# Mutations in a nanobody modelled against a bacterial SIS domain protein

The starting design is a nanobody (VHH) directed at a bacterial SIS domain-containing protein, and it has no well-defined position on that target. All structures and binding outcomes here are computed predictions, and none has been measured in an experiment.

Target sequence: MKNFFRSFNDSVHQAVGCLVVTNRGGQIIENEQAFRELCGISRGIQEQGRKQYLVGNGASASFANHMALDWTKNGGVPSHAFSDSSLLTAMGNDLGYEEAFSAPLSWYAKSGDLLITISSSGNSPNIIRTIDTARKKGMGVITLSGLRPDNQSRQLGDLNLYTGAKTYGVVECAHQILLHAWLDLFIGIEEWSTGDFQNMRQVRD

Starting nanobody: QVQLQESGGGLVQAGGSLRLSCAASGSSSLFTFMGWYRQAPGKQREFVAISLLDMRDYAGSVKGRFTISRDNAKNTVYLQMNSLEPEDTAVYYCNVYYGLDSYWGQGTQVTVSA

Predicted complex (target, then binder):
């Protein structure tokens, strides 16, 4: 009989293991190839002097903030999130919360920048509006979603990372795993490889 | 690994046109970043045009004259160069990013005579 803790961990492992990546035409991309493409996109952003913008709500806002830090500091790819409380309250009060990310994106982002959306439901109105704004500005779009397989954001990105877990907690864990895997692959961290762990470089003391 | 084959360079008079091609081959059948750079004698390699996902972008000096396009089925990127000027004379390089690596072709010479 599994205990709850093991069962939870197995569910996270399964959610990550059952990742489905699709391109804009809905074709499935093999997961190892998808991560190579994600790295290539971020390398292109870096080489062209462009920026990555990450947006999400709740826990996904925390993921966006953290990954913007890690991409910028450790990855050398300038990245931003729109989580300044003054900005968010002004957007919500003055324009409506549906505009909370799309409005600042329209002010700061430029053609050729990258939008990364993190939405467990894939249906949050402020996320969908932000994708529309990104398209109009000529940005690339990467989506992370979960829960229902037919969610809106999964239909809208250039690459769409779908984790088919049924609860917010498992989806959120899976999303943060995917986000770190993308960055760690990009910068060459291999703690998860079959190499000698005793010689592993400490990066984030 | 990934291999790139550029073609379409040559000698052309000012005001003329050329179309460059770059075919990517190797272990991958899909590239989301493909671009063009150029290097004139004695100068550093400079950005010309990029196709990244659905985005197309150009260096200011070529915008309106050059058009990048691609055929995903063939993993081939094209650079249509119109209204060529002598300062466009350079070796043109195709570039892709895939995984951890950047890949470059051998280059194709473009020479624009006055």
């Amino acid at each position: 009989m599994k205990n709850f803790f093991r069962s939870f961990n197995d569910s996270v492992h399964q959610a990550v293991g059952c990742l489905v990546v699709t391109n804009r035409g809905g074709q499935i991309i093999e997961n190892e190839q998808a991560f190579r493409e994600l790295c290539g996109i971020s390398r292109g952003i870096q080489e062209q002097g462009r920026k990555q913008y990450l947006v999400g709500n709740g826990a996904s806002a925390s993921f966006a903030n953290h990954m913007a830090l890690d991409w910028t500091k450790n990855g050398g790819v300038p990245s931003h999130a729109f989580s300044d409380s003054s900005l968010l309250t002004a957007m919500g009060n003055d324009l409506g919360y549906e505009e909370a990310f799309s409005a600042p994106l329209s002010w700061y982002a430029k053609s050729g920048d990258l939008l990364i959306t993190i939405s467990s439901s894939g249906n949050s109105p402020n996320i969908i509006r932000t994708i529309d704004t990104a398209r109009k500005k000529g940005m690339g779009v990467i989506t992370l979603s979960g829960l229902r397989p037919d969610n809106q954001s999964r239909q809208l990105g250039d690459l769409n990372l779908y984790t088919g877990a049924k609860t917010y907690g498992v989806v959120e864990c899976a999303h943060q795993i995917l986000l770190h895997a993308w960055l760690d692959l990009f910068i060459g961290i291999e703690e998860w490889s079959t190499g000698d762990f005793q010689n592993m470089r400490q990066v984030r003391d | 690994q990934v291999q790139l084959q550029e073609s379409g360079g040559g000698l052309v008079q000012a005001g003329g046109s050329l179309r460059l091609s770059c075919a990517a081959s190797g272990s991958s059948s899909l590239f989301t970043f493909m671009g063009w750079y150029r290097q004139a004698p004695g100068k550093q390699r400079e950005f010309v045009a990029i196709s990244l996902l659905d985005m197309r972008d150009y260096a200011g000096s070529v915008k309106g004259r050059f058009t990048i396009s691609r055929d995903n089925a063939k993993n081939t990127v094209y650079l249509q160069m119109n209204s060529l000027e002598p300062e466009d004379t350079a070796v043109y390089y195709c570039n892709v990013y895939y995984g951890l690596d950047s890949y470059w072709g051998q280059g194709t010479q473009v020479t624009v005579s006055a």

Residues are numbered sequentially along each chain, not by an antibody scheme. Each variant is made from, and compared with, the reference, meaning the best design so far.

## The CDR1 and CDR3 loops

Y98F and L100Y, made together in CDR3, rank worse than the starting design. One removes a hydroxyl and the other adds an aromatic ring, but neither design docks reliably, so contacts cannot explain the result.

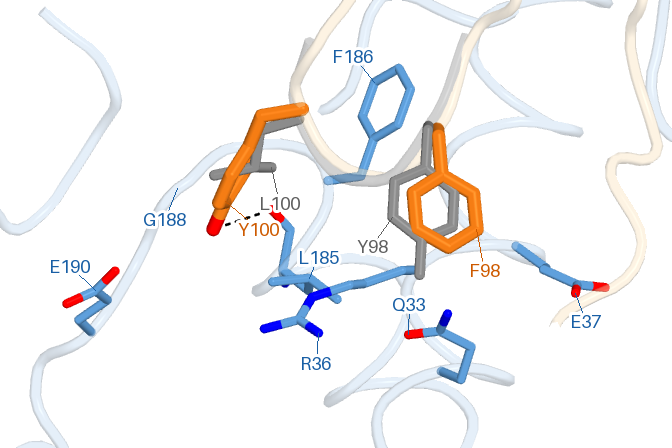
Y98F and L100Y near target Gln33, Arg36, Glu37 and Leu185, with old side chains in gray, new ones in orange and target residues in blue. Each close-up shows one of several predicted models, with close polar atoms joined by dashes; a bond that most other predictions lack is treated as absent in the text.

L30K, in CDR1, is predicted to weaken binding. With a positive charge replacing a hydrophobic side chain, the nanobody's placement remains uncertain.

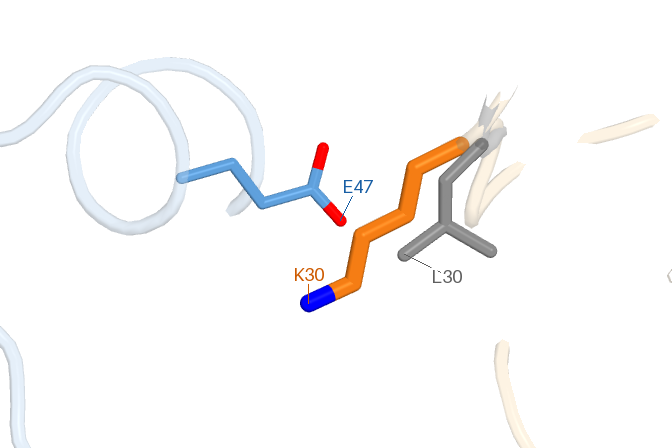
L30K and target Glu47, with the old binder laid onto the new pose.

F33I, also in CDR1, ranks worse. Exchanging the ring for a branched aliphatic side chain yields no dependable interface to interpret.

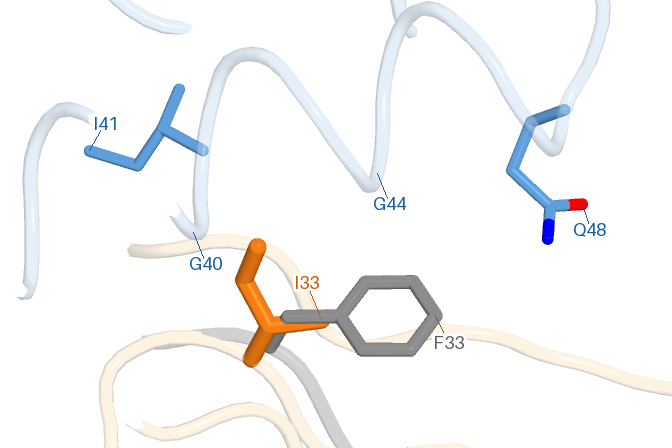
F33I with target Gly40, Ile41, Gly44 and Gln48.

F33R likewise ranks below the reference. Long, charged arginine leaves the pose unresolved, as isoleucine does.

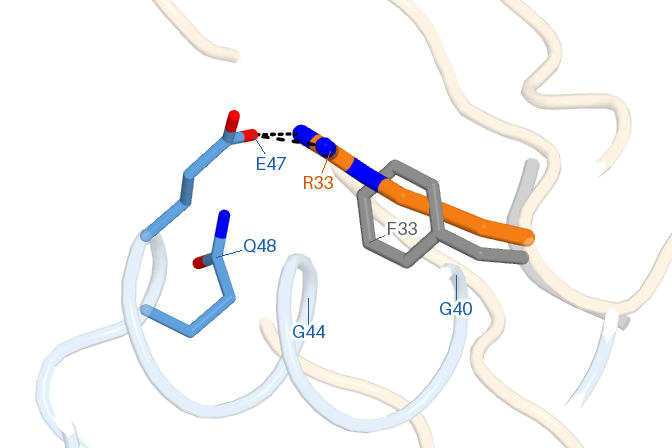
F33R with target Gly40, Gly44, Glu47 and Gln48.

S28I is predicted to weaken binding. It makes a small polar CDR1 residue larger and hydrophobic, again without trustworthy contacts, and the starting design remains the reference.

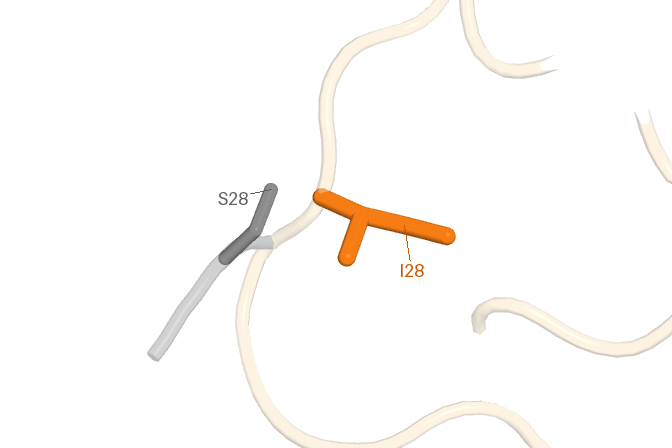
S28I, with the old binder laid onto the new pose and no target residue near enough to draw.

L100K ranks better and becomes the reference. The nanobody now takes a defined pose, in which Lys100 of CDR3 forms a salt bridge with target Glu190. This charge pairing, unavailable to leucine, may help locate the loop.

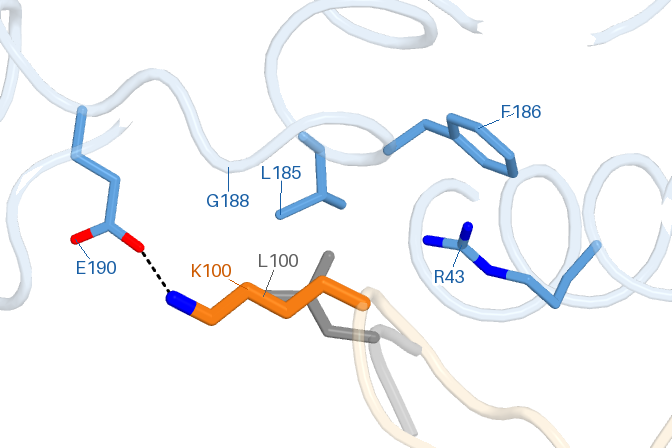
L100K with target Arg43, Leu185 and Glu190.

## CDR1 and the target's helical face

Together, S28T and T32G are predicted to strengthen binding, and both are kept. Thr28 preserves the hydrogen bond that serine makes to target Gln33. Binder Thr32 rests against target Ile41, whereas Gly32 hydrogen-bonds through its backbone to target Glu37.

The backbone of binder Phe31 also gains a bond to Glu37, and target Gln48 picks up packing from binder Phe33 and a hydrogen bond from binder Tyr37. Binder Leu52 loses contact with target Gly44. Glycine may let the CDR1 backbone approach the helix, although the two mutations' contributions cannot be separated in this variant.

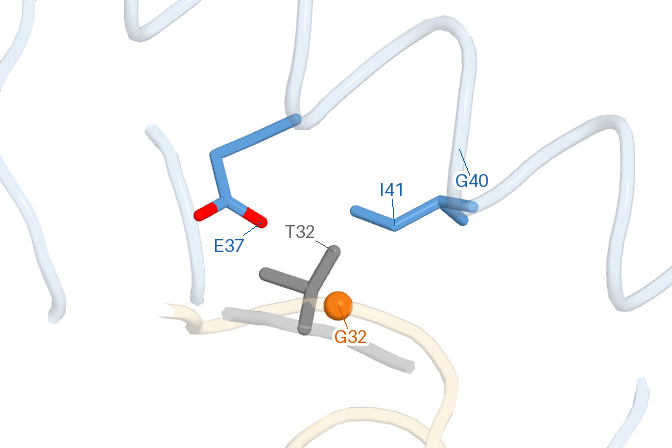
T32G with target Glu37, Gly40 and Ile41.

F33A ranks far better and is carried forward. Phenylalanine lies against target Gly44 and Gln48, while alanine only grazes Gly40 and Gly44. Packing develops elsewhere: binder Phe47 meets target Gln48, binder Leu52 returns to Gly44, and binder Met55 reaches target Gly140. The hydrogen bonds from binder Tyr37 and Tyr97 to target Gln48 and Glu47, respectively, are lost.

Glycines leave a helix face flat, and a large residue opposite them probably props the surfaces apart. That reading fits the bulkier isoleucine and arginine too, though both are tested in a design lacking a settled pose.

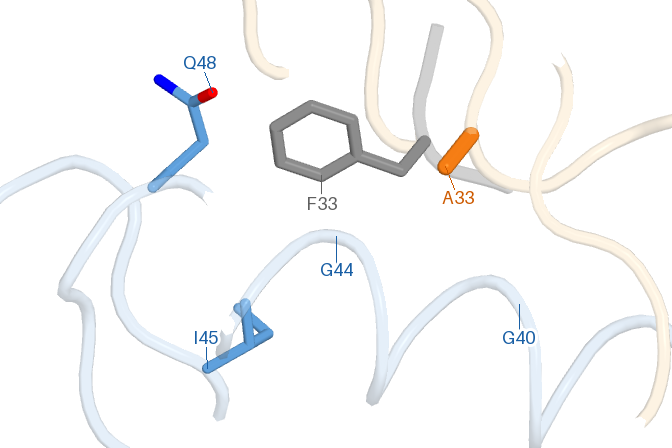
F33A with target Gly40, Gly44, Ile45 and Gln48.

The reversion T28S ranks worse, so threonine stays. In this reference Thr28 only brushes target Gln33, and serine keeps no consistent contact. The salt bridge from binder Lys100 to target Glu190 also disappears. Threonine's extra methyl may steady the pose, but the local contacts do not explain that distant loss.

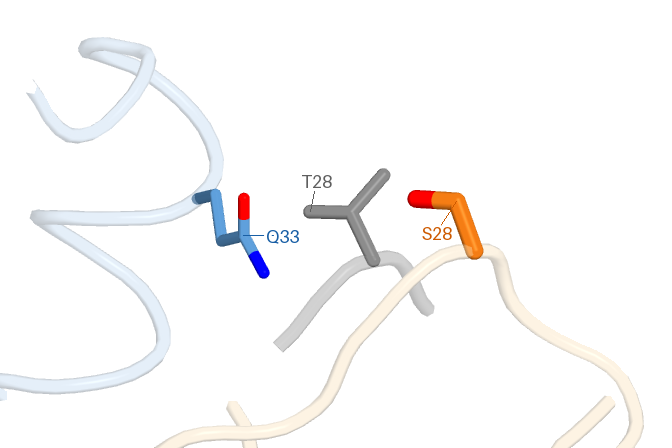
T28S with target Gln33.

## CDR2 and CDR3 along the helix

G99R is predicted to weaken binding greatly. Gly99 of CDR3 shares a backbone-to-backbone hydrogen bond with target Arg36, and with arginine the nanobody can no longer be placed reliably. Such close backbones probably leave little room for a side chain.

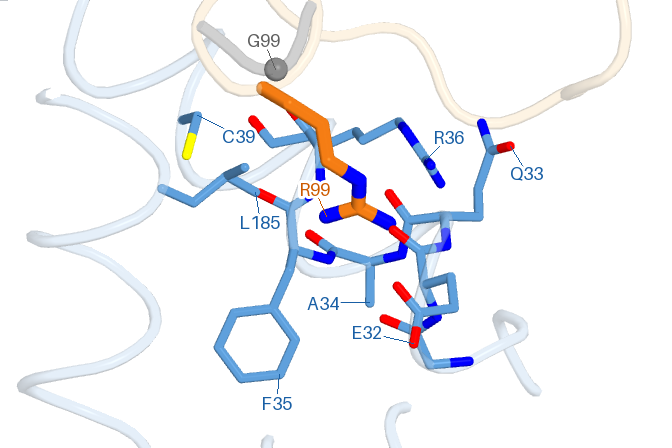
G99R laid onto the earlier design's pose, with target Gln33, Arg36, Cys39 and Leu185.

L52F, in CDR2, ranks far worse. Leucine nestles against target Ile41, Gly44 and Ile45, whereas the phenylalanine variant has no clear pose. The rigid ring is plausibly too large for this shallow patch.

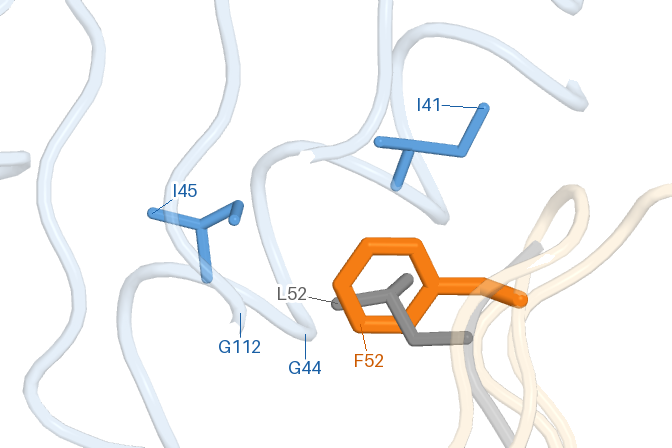
L52F with target Ile41, Gly44, Ile45 and Gly112.

L52Q also falls far below the reference. Glutamine still touches target Ile41 and Gly44 and adds a hydrogen bond to the Ile41 backbone, while binder Leu53 gains contact with target Gly140. Packing against Ile45 is lost. The cost of burying a polar amide on a hydrophobic surface likely outweighs the added contacts.

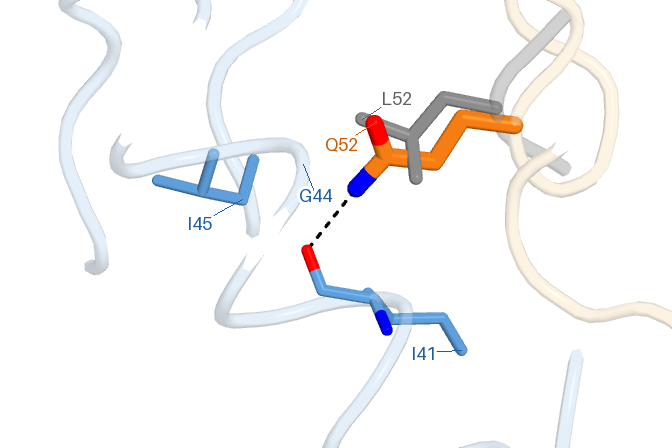
L52Q with target Ile41, Gly44 and Ile45.

G99S is predicted to weaken binding sharply. The defined pose, with its backbone bond to target Arg36, is lost again. Since small, neutral serine fares like arginine, the position appears to need glycine's minimal size or its backbone freedom.

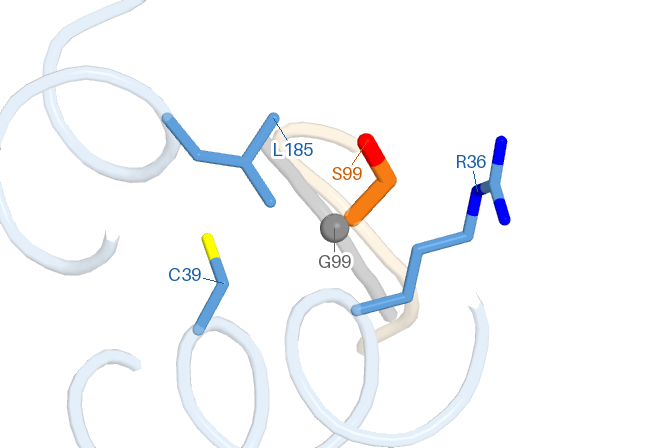
G99S with target Arg36, Cys39 and Leu185.

## CDR2, CDR3 and the surrounding surface

K100P ranks better and enters the reference. The salt bridge to target Glu190 gives way to proline packing against target Leu185. Charge is therefore dispensable here in the established pose. Proline may compensate by restraining CDR3 while supplying a compact nonpolar contact.

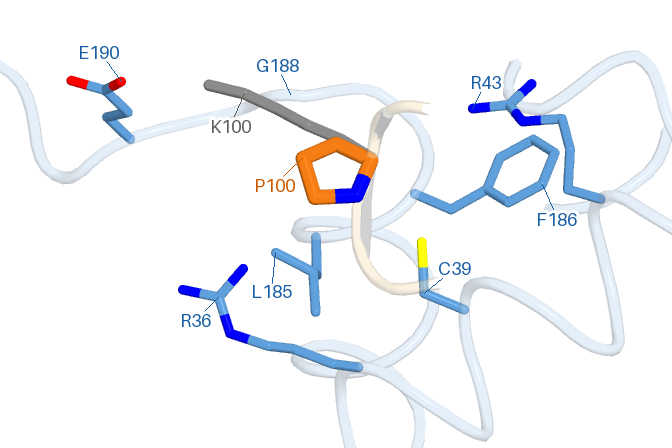
K100P with target Arg36, Cys39, Leu185 and Glu190.

Combining L53M with P100L ranks far worse, and neither is kept. Met53 retains leucine's contacts with target Ile41 and Asp158 and adds Leu114 and Gly140. Leu100 touches target Leu185, as proline does. These contacts do not account for the drop. Greater flexibility at either site is a possible cause, but neither mutation is isolated.

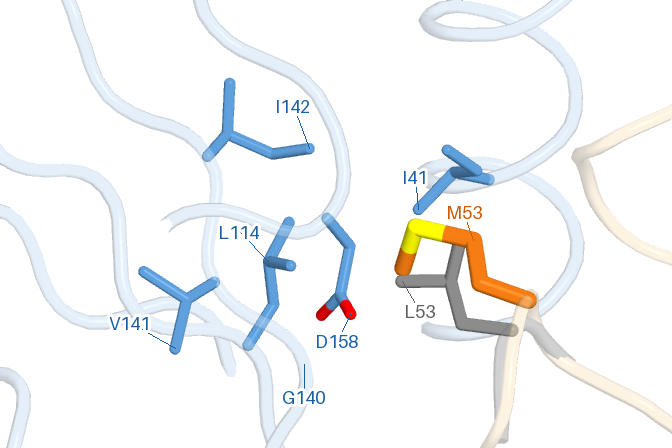
L53M with target Ile41, Leu114, Gly140 and Asp158.

L52I with Y97L is predicted to strengthen binding, and both are retained. Ile52 keeps target Ile41 and Gly44 but gives up Ile45. In CDR3, Leu97 keeps tyrosine's contacts with target Gly40 and Arg43 while dropping Gly44 and Glu47. Compact aliphatic side chains may fit the helix better despite touching less of it, though either mutation could be responsible.

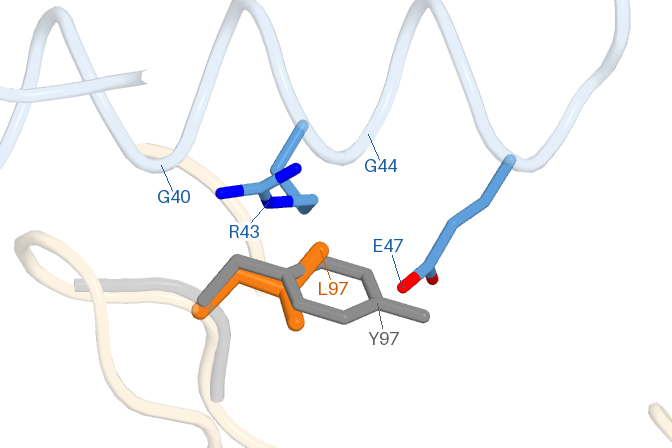
Y97L with target Gly40, Arg43, Gly44 and Glu47.

## The interface as a whole

The best design carries S28T, T32G, F33A, L52I, Y97L and L100P. It ranks far better than the start, and its interface is predicted with confidence.

Final nanobody: QVQLQESGGGLVQAGGSLRLSCAASGSTSLFGAMGWYRQAPGKQREFVAISILDMRDYAGSVKGRFTISRDNAKNTVYLQMNSLEPEDTAVYYCNVLYGPDSYWGQGTQVTVSA

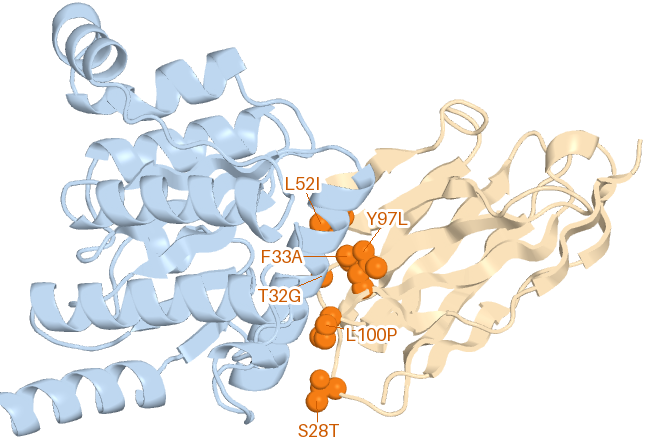
The final complex, with the target in pale blue, the binder in pale orange and side chains that differ from the start as orange spheres.

The predictions favor a binder that lies close along the target's helical stretch from Gln33 to Gln48, held partly by backbone hydrogen bonds. In CDR1, Thr28 and the Ser29 backbone bond to target Gln33, and the Phe31 and Gly32 backbones bond to Glu37. In CDR3, Gly99 pairs with the backbone of target Arg36, Tyr98 covers Gln33, Arg36 and Glu37, and Pro100 meets Leu185.

Binder Ile52, Leu53 and Leu97 supply aliphatic packing around target Gly40, Ile41 and Gly44. Other modelled contacts are untested by mutation: binder Phe47 and Ile50 against target Gln48, binder Met55 against target Gly112, Met139 and Gly140, and salt bridges from binder Asp54 and Asp57 to target Arg24 and Arg50, respectively. Asp54 also sits near the like charge of target Asp158.

On the binder, the predictions favor threonine at 28, very small residues at 33 and probably 32, glycine at 99, proline at 100, and medium aliphatic side chains at 52 and, less certainly, 53 and 97. They disfavor bulk at 33, aromatic or polar residues at 52, and even a small side chain at 99. A close fit to this helix appears to matter more than additional contacts.